# Reading an Interface One Change at a Time: A Binder for a TonB C-Terminal Domain-Containing Protein

Our target was the TonB C-terminal domain-containing protein from Capnocytophaga catalasegens, and our binder was a 91-residue minibinder.

Target sequence: MINKLQAQVYEYHNTDVKPAFKVCEGLEEFTFECFMGEISRQVVEQMPSYEKKIGLIKGEVFATFIVNKEGKIEVSSIEGDNRLTGPASEMLANVKDIIPAKKNGQNVSVQFSMYVPFLWLK

Starting design: NELLEYIIYFLEWFKAFIRNFKINKKKNDEEISSFSKKGVEKFLNLLIIRITKSLIEKLEEEDDDDDDEEEIEKVIILLKIIKKIILKLFN

Here is the predicted structure of the unmutated complex.
């Protein structure tokens, strides 16, 4: 049986220890920017691998996702071009090295939203 | 214009980054005007590295040409100048 307390999803500001990446440690005043930036970086790095699958389709999707208590991204919903929603979900789910947030000493899930643009350099 | 495509890529990703920051900041009832200069700089540097990789890969697909290498240098220098201009808007 899944622990119902571990299924509770928090907003970023309502956590005691924010979700983070190790590469952002020591960045007190811009931890959130670094966190969103690292997610974006990992998405940018994955996008070229989709070029052959989706043929350089330009567009944008809007994703709502959870950084869960294991430090993995679970995509809750994605809205936009149906040809891009699958790739966007996969790229977000492949984001790695997340240190989960904590509330009252326990790892907790945190909700985020993100526009994922599909931009190509070819 | 080939140079324009790289600038558009850089600016569109930057625009998306700022928008994503604002959306999640607004959800947390924080002031939007407090963007971190260092956080923005890290992301812009990542974009420049990504663009540099793409330009180098393009050069390797074609015969070596000194004019192509010079054009790549000019693109990277321009992006670094644009980065510096952007960063002056943050504190």
């Amino acid at each position: 049986m899944i622990n119902k307390l571990q299924a509770q999803v928090y907003e970023y500001h309502n956590t005691d220890v924010k979700p983070a990446f190790k590469v952002c440690e020591g960045l007190e005043e811009f931890t959130f920017e670094c966190f969103m930036g690292e997610i974006s970086r990992q998405v940018v790095e994955q996008m070229p691998s989709y070029e052959k699958k989706i043929g350089l389709i330009k567009g944008e999707v809007f994703a709502t996702f959870i950084v869960n208590k294991e430090g993995k991204i679970e995509v809750s919903s994605i809205e936009g071009d149906n040809r891009l929603t699958g790739p966007a979900s996969e790229m977000l789910a492949n984001v790695k090295d997340i240190i989960p947030a904590k509330k009252n000493g326990q790892n907790v899930s945190v909700q985020f939203s993100m526009y994922v643009p599909f931009l190509w350099l070819k | 214009n080939e140079l324009l495509e790289y600038i558009i890529y850089f600016l569109e990703w930057f625009k998306a980054f700022i928008r994503n920051f604002k959306i999640n900041k607004k959800k947390n009832d924080e002031e939007i005007s407090s963007f971190s200069k260092k956080g923005v700089e890290k992301f812009l540097n990542l974009l420049i590295i990504r663009i540099t990789k793409s330009l180098i890969e393009k050069l390797e697909e074609e015969d070596d040409d000194d004019d192509d290498e010079e054009e790549i240098e000019k693109v990277i220098i321009l992006l670094k100048i644009i980065k510096k201009i952007i960063l002056k808007l943050f504190n």

Structures and outcomes alike were computed, not measured: each shift in binding reflects how a structure prediction model scored that variant's interface.

## Trial 1: Tyr9Ser/Ile51Gln

The first trial changed Tyr9, in the binder's first helix, to serine and Ile51, in its second helix, to glutamine. All told, the Tyr9Ser/Ile51Gln variant was predicted to bind the target far more weakly. The starting design stayed the current lead.

Before the change, binder Tyr9 lay against target residues Leu119, Trp120 and Leu121, and binder Ile51 also rested on Leu121. Afterwards the model could not place either new side chain with confidence, so there were no new contacts to read. A likely reason is that two greasy side chains gave way to polar ones beside a greasy patch of the target. The two changes came together, so we could not divide the blame.

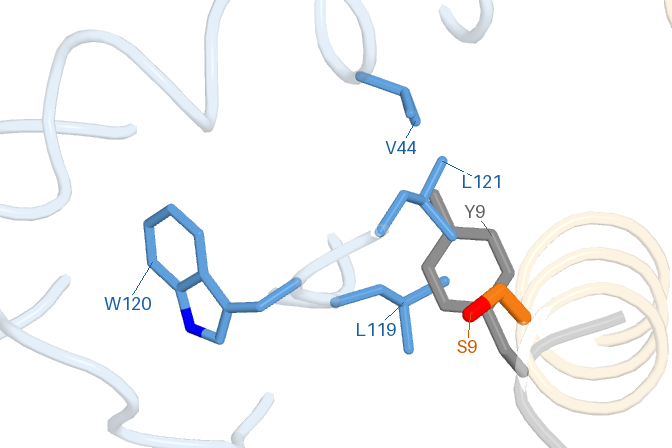
Close-up of Tyr9Ser near target residues Val44, Leu119, Trp120 and Leu121, with the old side chain in gray, the new one in orange and the target's residues in blue. Throughout, dashed lines are the polar contacts of just the one model drawn; some don't hold up in repeat predictions, and the text doesn't count them.

## Trial 2: Asn24Tyr/Ser54Lys

Next, Asn24, near the end of the first helix, became tyrosine, and Ser54, in the second helix, became lysine. With Asn24Tyr/Ser54Lys in place, binding to the target was predicted to be about the same as for the current lead, which was kept.

Asn24 had touched the target's Phe32, and its side chain had hydrogen-bonded to the backbone of Ser113. Tyr24 gave up that hydrogen bond but packed against Tyr12 as well as Phe32. Lys54 still lay on Leu121, as the serine had. Elsewhere, binder Ile23 gained contact with Phe62, while binder Ser36 lost its packing on Glu33. Perhaps the added aromatic contact made up for the missing hydrogen bond.

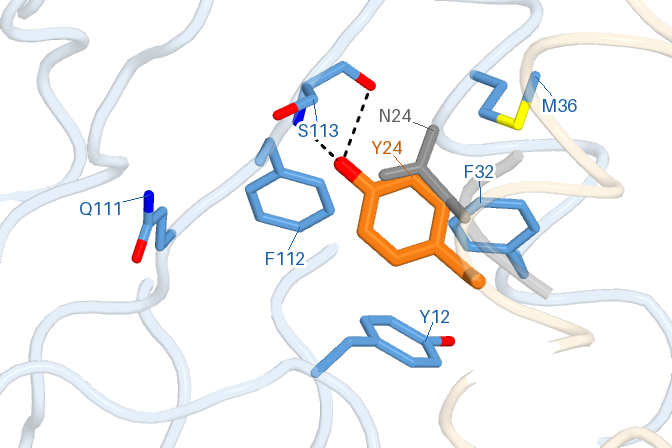
Close-up of Asn24Tyr with target residues Tyr12, Phe32, Met36, Gln111, Phe112 and Ser113.

## Trial 3: Glu5Asp/Glu61Asp

Here two glutamates were shortened to aspartate, Glu5 in the first helix and Glu61 in the second. Carrying Glu5Asp/Glu61Asp, the binder was predicted to form an interaction that matched that of the current lead, and the lead did not change.

Neither glutamate had done much. Glu5 had no lasting contact with the target, and Glu61 only grazed Lys122. After the change the roles swapped: Asp5 grazed Lys122 and Asp61 touched nothing steadily. Binder Lys27 also came to rest on the target's His13. Since both changes preserved the negative charge, at positions with little contact, a flat result seems reasonable.

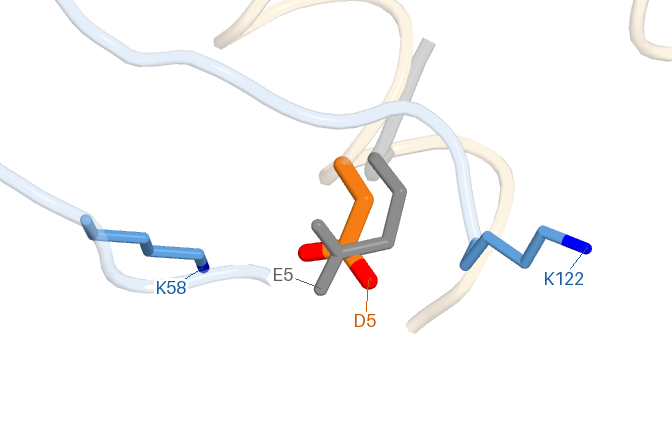
Close-up of Glu5Asp with target residues Lys58 and Lys122.

## Trial 4: Phe21Val/Leu46Arg

In this trial Phe21, in the first helix, became valine, and Leu46, in the second, became arginine. Introducing Phe21Val/Leu46Arg into the binder was predicted to raise its affinity for the target by a large margin. Both changes were carried forward in a new current lead.

Val21 kept the contacts Phe21 had made with the target's Phe32 and Glu33. Position 46 changed more. Leu46 had packed on Arg41 and Val44; Arg46 stayed on Arg41, lost Val44 and formed a salt bridge with Glu38. It did sit close to Arg41, a like charge. Binder Lys25 also gained a salt bridge with Glu33. Pairing positive binder side chains with the target's acidic residues probably helped, though the trial did not separate the two changes.

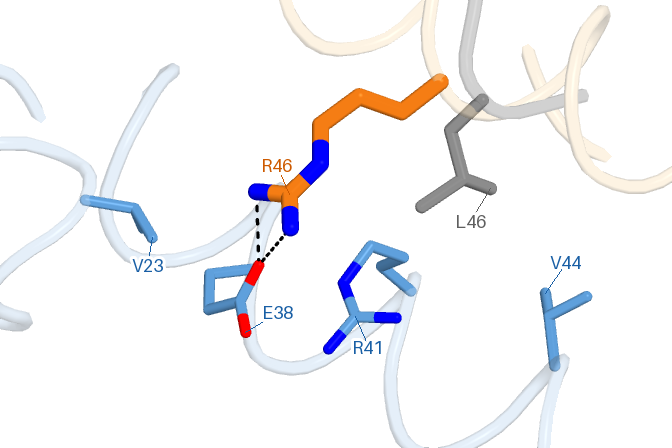
Close-up of Leu46Arg with target residues Val23, Glu38, Arg41 and Val44.

## Trial 5: Arg50Thr/Ser54Asn

Two second-helix positions changed next: Arg50 to threonine and Ser54 to asparagine. Should the binder carry Arg50Thr/Ser54Asn, the model expected its affinity for the target to rise, and plainly so. Both changes joined the current lead.

Arg50 had packed on the target's Val44. Thr50 kept that contact, added Arg41 and Glu45, and hydrogen-bonded to Arg41. Ser54 had rested on Leu121; Asn54 instead touched Pro48, and its side chain hydrogen-bonded to the backbone of Val44. Nearby, binder Val40 gained Glu33, Arg46 gained Val23 and Leu47 gained Val44. The likely benefit was that compact polar side chains could both pack and hydrogen-bond here, but the pair was tested only as a pair.

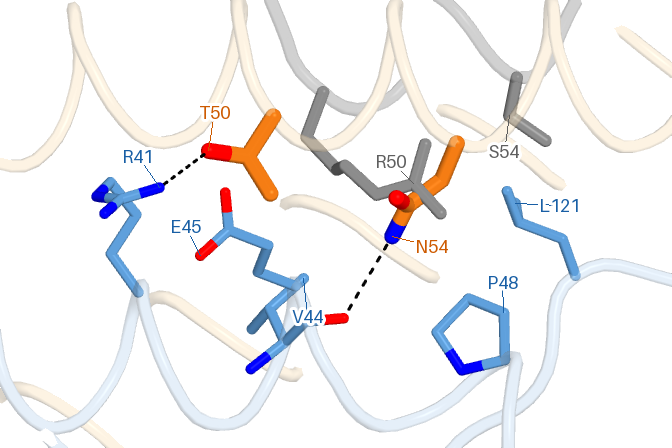
Close-up of Arg50Thr and Ser54Asn with target residues Arg41, Val44, Glu45, Pro48 and Leu121.

## Trial 6: Ile8Glu/Asn24Phe

Ile8, in the first helix, was changed to glutamate, and Asn24 to phenylalanine. In comparison to the current lead, the binder carrying Ile8Glu/Asn24Phe showed no real change in predicted affinity for the target. Neither change was kept.

Position 8 had no steady contact with the target before or after. At position 24, the hydrogen bond to the backbone of Ser113 disappeared, while Phe24 packed on Tyr12, Phe32 and Phe112. As with tyrosine earlier, extra aromatic contact may have balanced the lost polar one.

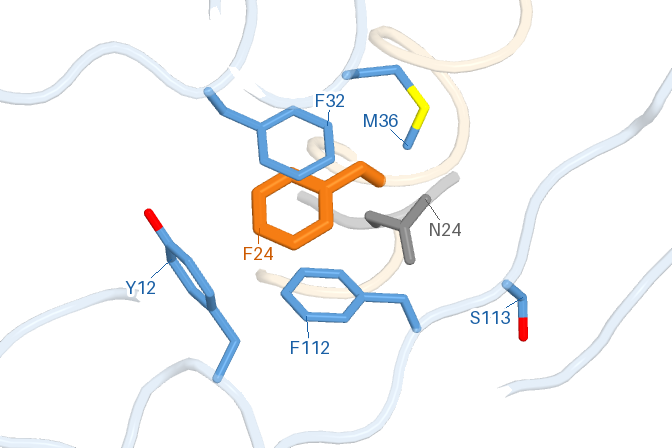
Close-up of Asn24Phe with target residues Tyr12, Phe32, Met36, Phe112 and Ser113.

## Trial 7: Asn24Phe/Gly39Ala

Asn24Phe came up again, this time beside Gly39Ala at the start of the second helix. All told, the Asn24Phe/Gly39Ala variant was predicted to bind the target no differently, so the current lead held.

Phe24 made the same three contacts as before. Gly39 had only brushed Leu27, Thr31, Glu33 and Cys34; Ala39 settled more firmly on Glu33 and Cys34. Binder Phe17 gained Met36, while Thr50 lost its packing on Arg41. One added methyl group is a small change, which fits a small effect.

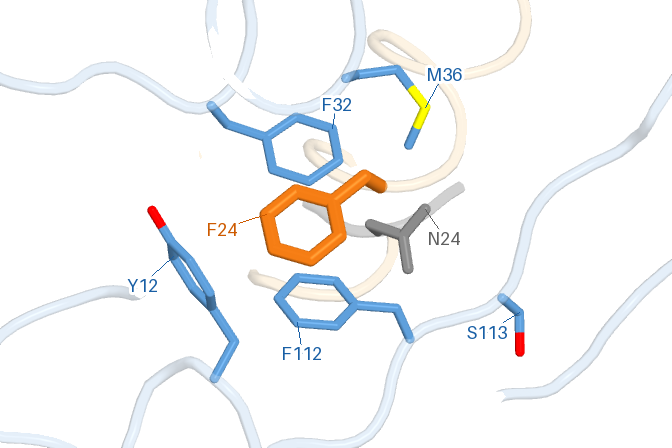
Close-up of Asn24Phe with target residues Tyr12, Phe32, Met36, Phe112 and Ser113.

## Trial 8: Asn24Ile/Ser36Gln

Now Asn24 became isoleucine, and Ser36, in the loop between the helices, became glutamine. With Asn24Ile/Ser36Gln in place, predicted binding to the target was about the same as for the current lead, which went on unchanged.

Ile24 kept Phe32 but not the hydrogen bond to Ser113's backbone. Gln36 still packed on Thr31, added Glu33, and kept the hydrogen bond that the binder's own backbone made to Glu33. That backbone bond did not depend on the side chain, which may be why the swap was tolerated.

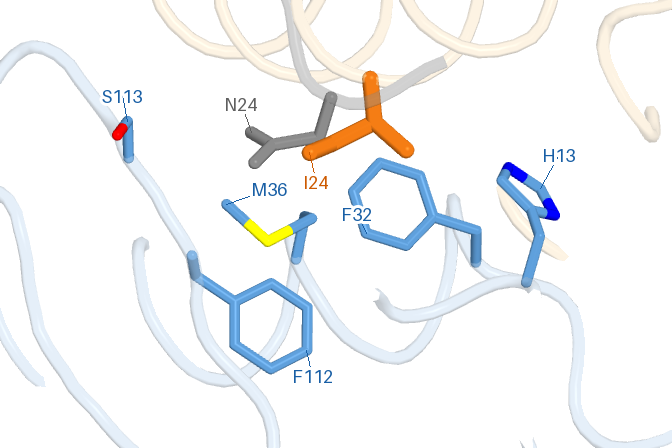
Close-up of Asn24Ile with target residues His13, Phe32, Met36, Phe112 and Ser113.

## Trial 9: Phe43Ile/Arg46Leu

Two second-helix residues changed here, Phe43 to isoleucine and Arg46 back to leucine. Carrying Phe43Ile/Arg46Leu, the binder was predicted to form a far weaker interaction with the target than the current lead did. Both changes were dropped.

Phe43 had packed on Gly37 and Ser40; Ile43 met Cys34 and Gly37 instead. Leu46 still touched Val23 and Arg41, but the salt bridge with Glu38 was gone. Binder Phe17 gained Met36, which evidently did not compensate. Losing the charge pair is a likely cause, although the loss of an aromatic ring at position 43 may have contributed.

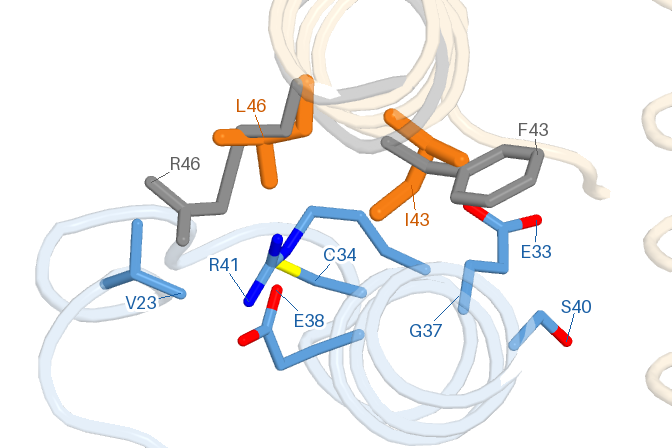
Close-up of Phe43Ile and Arg46Leu with target residues Val23, Glu33, Cys34, Gly37, Glu38, Ser40 and Arg41.

## Trial 10: Ala16Leu/Asn20Ser

Back in the first helix, Ala16 became leucine and Asn20 became serine. Introducing Ala16Leu/Asn20Ser into the binder was predicted to leave its affinity for the target about where it was, and the current lead stayed.

Leu16 packed on Pro117 just as alanine had. Ser20 lost its packing on Tyr115 but kept Met114 and the side-chain hydrogen bond to Tyr115's backbone. Binder Trp13 gained Val43, and Ile23 exchanged Tyr115 for Phe62. Serine is smaller than asparagine but still polar, which may explain why the hydrogen bond survived.

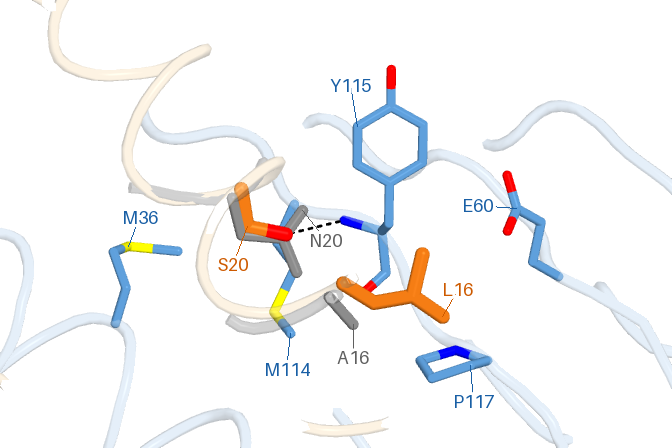
Close-up of Asn20Ser and Ala16Leu with target residues Met36, Glu60, Met114, Tyr115 and Pro117.

## Trial 11: Asn20Asp/Leu47Asp

This trial placed aspartate at two positions, Asn20 in the first helix and Leu47 in the second. Should the binder carry Asn20Asp/Leu47Asp, its affinity for the target was expected to fall steeply. The current lead was retained.

Asn20 had packed on Met114 and Tyr115 and hydrogen-bonded to Tyr115's backbone; Leu47 had packed on Val44. For the variant, the model offered no trustworthy placement of either aspartate. A negative charge in place of a greasy side chain beside Val44 is a plausible culprit, but the change at position 20 could have mattered too.

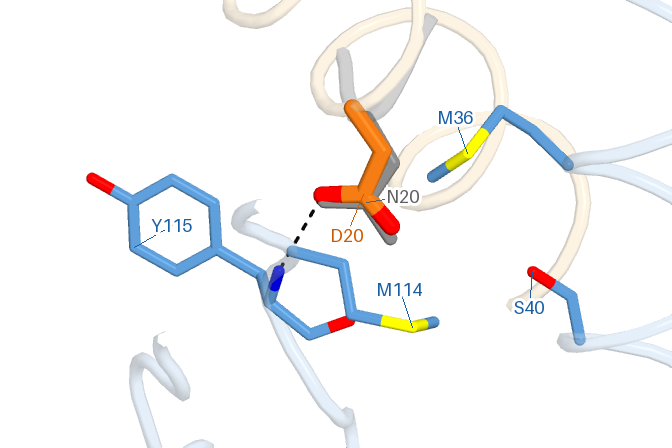
Close-up of Asn20Asp with target residues Met36, Ser40, Met114 and Tyr115.

## Trial 12: Asn24Met/Leu47Met

Methionine then replaced both Asn24 and Leu47. In comparison to the current lead, the binder carrying Asn24Met/Leu47Met showed no clear change in predicted affinity for the target, and neither change was adopted.

Met24 lost the hydrogen bond to Ser113's backbone but packed on Phe32, Met36, Phe112 and Ser113. Met47 kept Val44 and added Arg41, while binder Phe43 lost Ser40. At position 47, one greasy side chain had replaced another, which probably kept the contact with Val44 intact.

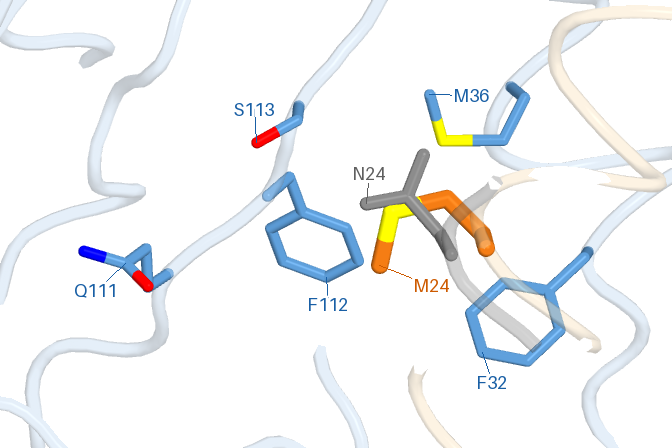
Close-up of Asn24Met with target residues Phe32, Met36, Gln111, Phe112 and Ser113.

## Trial 13: Arg19Lys/Arg46Lys

Two arginines became lysines, Arg19 in the first helix and Arg46 in the second. All told, the Arg19Lys/Arg46Lys variant was predicted to bind the target more weakly, a plain loss, and the current lead kept both arginines.

Lys19 retained the salt bridge with Glu60 and the packing on Tyr115. Lys46 retained the salt bridge with Glu38 and its contact with Arg41, but lost Val23. Binder Trp13 shifted, gaining Ser40, Val43 and Met114 while losing Leu119. In the loop, Phe35 lost Glu33 and Ser36 lost Thr31. Positive charge alone was evidently not enough; arginine's larger side chain may have suited one or both sites better.

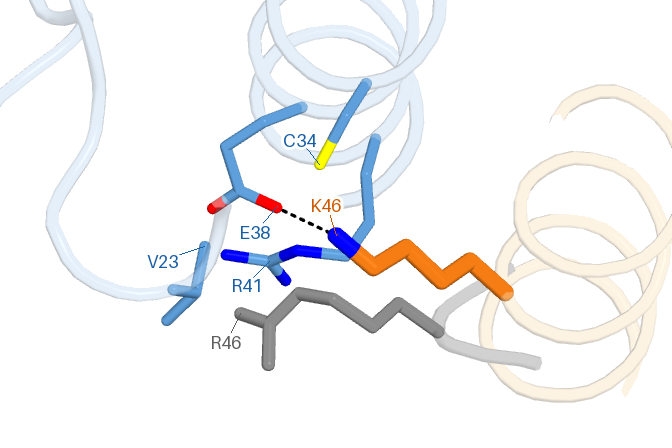
Close-up of Arg46Lys with target residues Val23, Cys34, Glu38 and Arg41.

## Trial 14: Phe17Asn/Ser36His

Phe17, in the first helix, became asparagine, and loop residue Ser36 became histidine. With Phe17Asn/Ser36His in place, binding to the target was predicted to be about the same as for the current lead, which remained.

Phe17 had packed on Glu33 and Gly37; Asn17 instead hydrogen-bonded to the backbone of both. His36 hydrogen-bonded to Glu29, packed on Glu29, Thr31 and Glu33, and preserved the binder's backbone bond to Glu33. Binder Asn28 also gained a hydrogen bond to His13, while Asn20 lost its packing on Tyr115 and Phe43 lost Ser40. New polar contacts may have offset the lost packing.

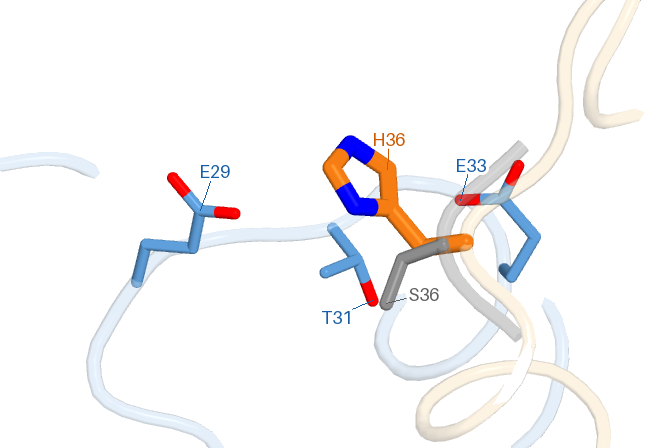
Close-up of Ser36His with target residues Glu29, Thr31 and Glu33.

## Trial 15: Phe17Tyr/Phe35Asn

Phe17 changed again, now to tyrosine, together with Phe35Asn in the loop. Carrying Phe17Tyr/Phe35Asn, the binder was predicted to form an interaction about equal to that of the current lead, and nothing was carried forward.

Tyr17 kept Glu33 and Gly37, added Met36, and hydrogen-bonded to Glu33's backbone. Phe35 had packed on Glu33; Asn35 packed on and hydrogen-bonded to Glu29. Ser36 lost Thr31 and its backbone bond to Glu33, but its side chain then bonded to and packed on Glu33. Gains and losses seem to have roughly cancelled.

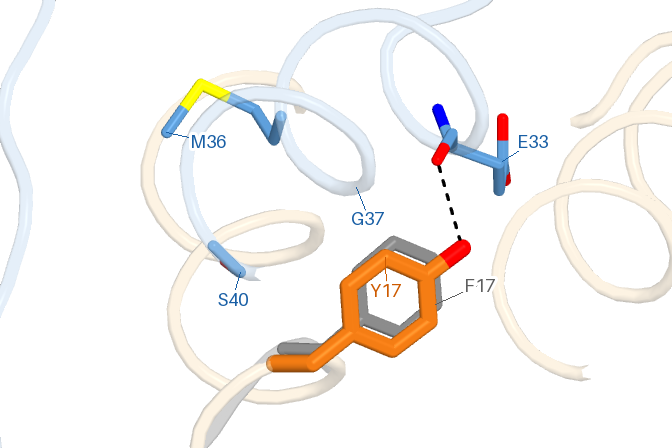
Close-up of Phe17Tyr with target residues Glu33, Met36, Gly37 and Ser40.

## Trial 16: Trp13Met/Lys53Tyr

Trp13, in the first helix, became methionine, and Lys53, in the second, became tyrosine. Introducing Trp13Met/Lys53Tyr into the binder was predicted to keep its affinity for the target much as it was. The current lead stood.

Trp13 had packed on Val44, Met47, Pro117 and Leu119. Met13 kept only Val44 and Pro117. Lys53 had scarcely met Glu45, and Tyr53 found no steady partner. Methionine is also greasy, which may have helped it stand in for tryptophan, but the contacts lost do not by themselves explain such an even result.

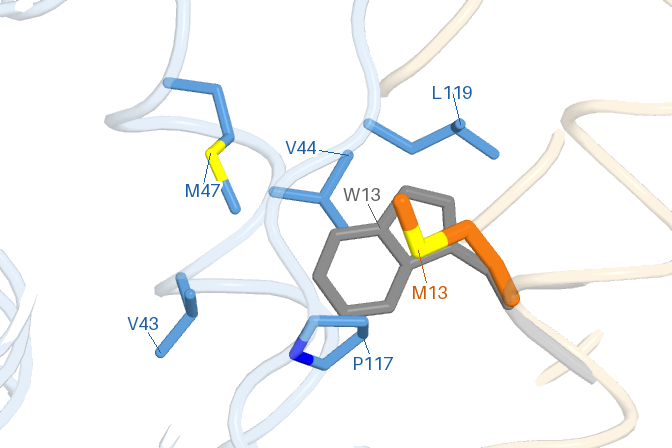
Close-up of Trp13Met with target residues Val43, Val44, Met47, Pro117 and Leu119.

## Trial 17: Asn24Asp/Val40Asp

Aspartate replaced Asn24 in the first helix and Val40 in the second. Should the binder carry Asn24Asp/Val40Asp, its affinity for the target was predicted to drop sharply. Both changes were rejected.

Asp24 kept Phe32 and the hydrogen bond to Ser113's backbone, and even added Phe112. Val40 had packed on Glu33, whereas Asp40 held no steady contact. The loop shifted as well: Phe35 lost Glu33, and Ser36 lost both Thr31 and its backbone bond to Glu33, while Asn28 gained packing and a hydrogen bond with His13. Repulsion between Asp40 and the target's Glu33 is a reasonable suspicion, but the pair was never split.

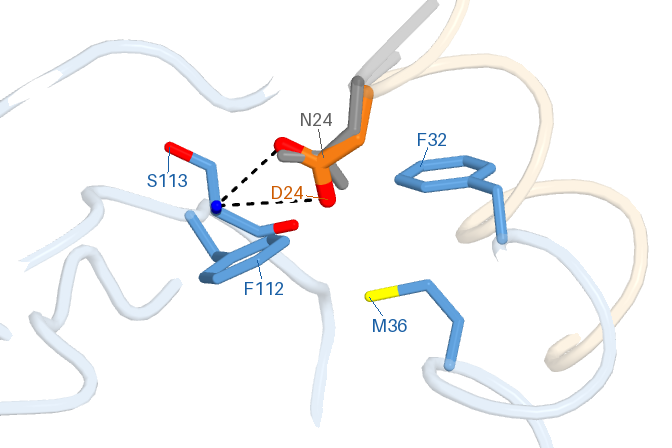
Close-up of Asn24Asp with target residues Phe32, Met36, Phe112 and Ser113.

## The design that came out ahead

The overall best was the lead set in Trial 5, carrying Phe21Val, Leu46Arg, Arg50Thr and Ser54Asn. It was predicted to bind far more strongly than the starting design.

Final design: NELLEYIIYFLEWFKAFIRNVKINKKKNDEEISSFSKKGVEKFLNRLIITITKNLIEKLEEEDDDDDDEEEIEKVIILLKIIKKIILKLFN

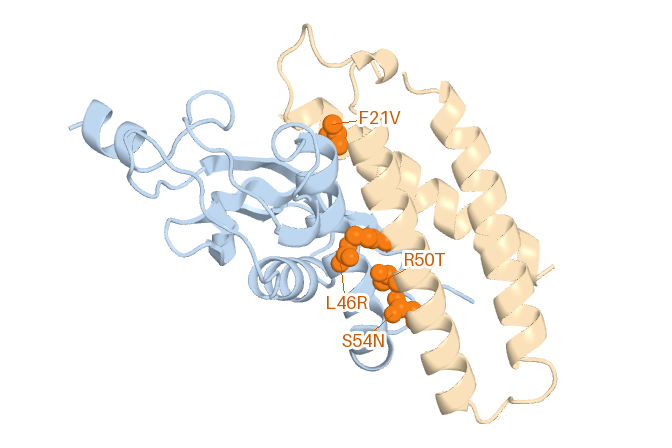
The whole final complex, with the target in pale blue, the binder in pale orange and the side chains that differ from the start shown as orange spheres.

## What this target wants from a binder

The predictions favored arginine at binder position 46, where it paired with the target's Glu38. Leucine there was on the weaker side of two large differences, and lysine on the weaker side of a plain one, though each time another position changed too.

Farther along the second helix, small polar side chains did well as a pair: Thr50 beside Arg41, Val44 and Glu45, and Asn54 beside Val44 and Pro48.

Greasy contacts were favored around Val44 and the stretch from Leu119 to Leu121. Leucine and methionine both served at position 47, and tryptophan and methionine at 13. Tyr9 and Ile51 are worth keeping, since replacing them together with polar residues was predicted to be very costly.

Other positions were forgiving. Position 24 accepted asparagine, tyrosine, phenylalanine, isoleucine or methionine with little predicted effect, and 17 accepted phenylalanine, asparagine or tyrosine. Position 20 tolerated serine, and 36 took glutamine or histidine.

The clearest thing to avoid was new negative charge within the interface. Both pairs that brought in aspartate there, at 20 with 47 and at 24 with 40, were predicted to bind far more weakly. Which member of each pair did the harm remains open, but positions 47, facing Val44, and 40, facing Glu33, are the likelier suspects.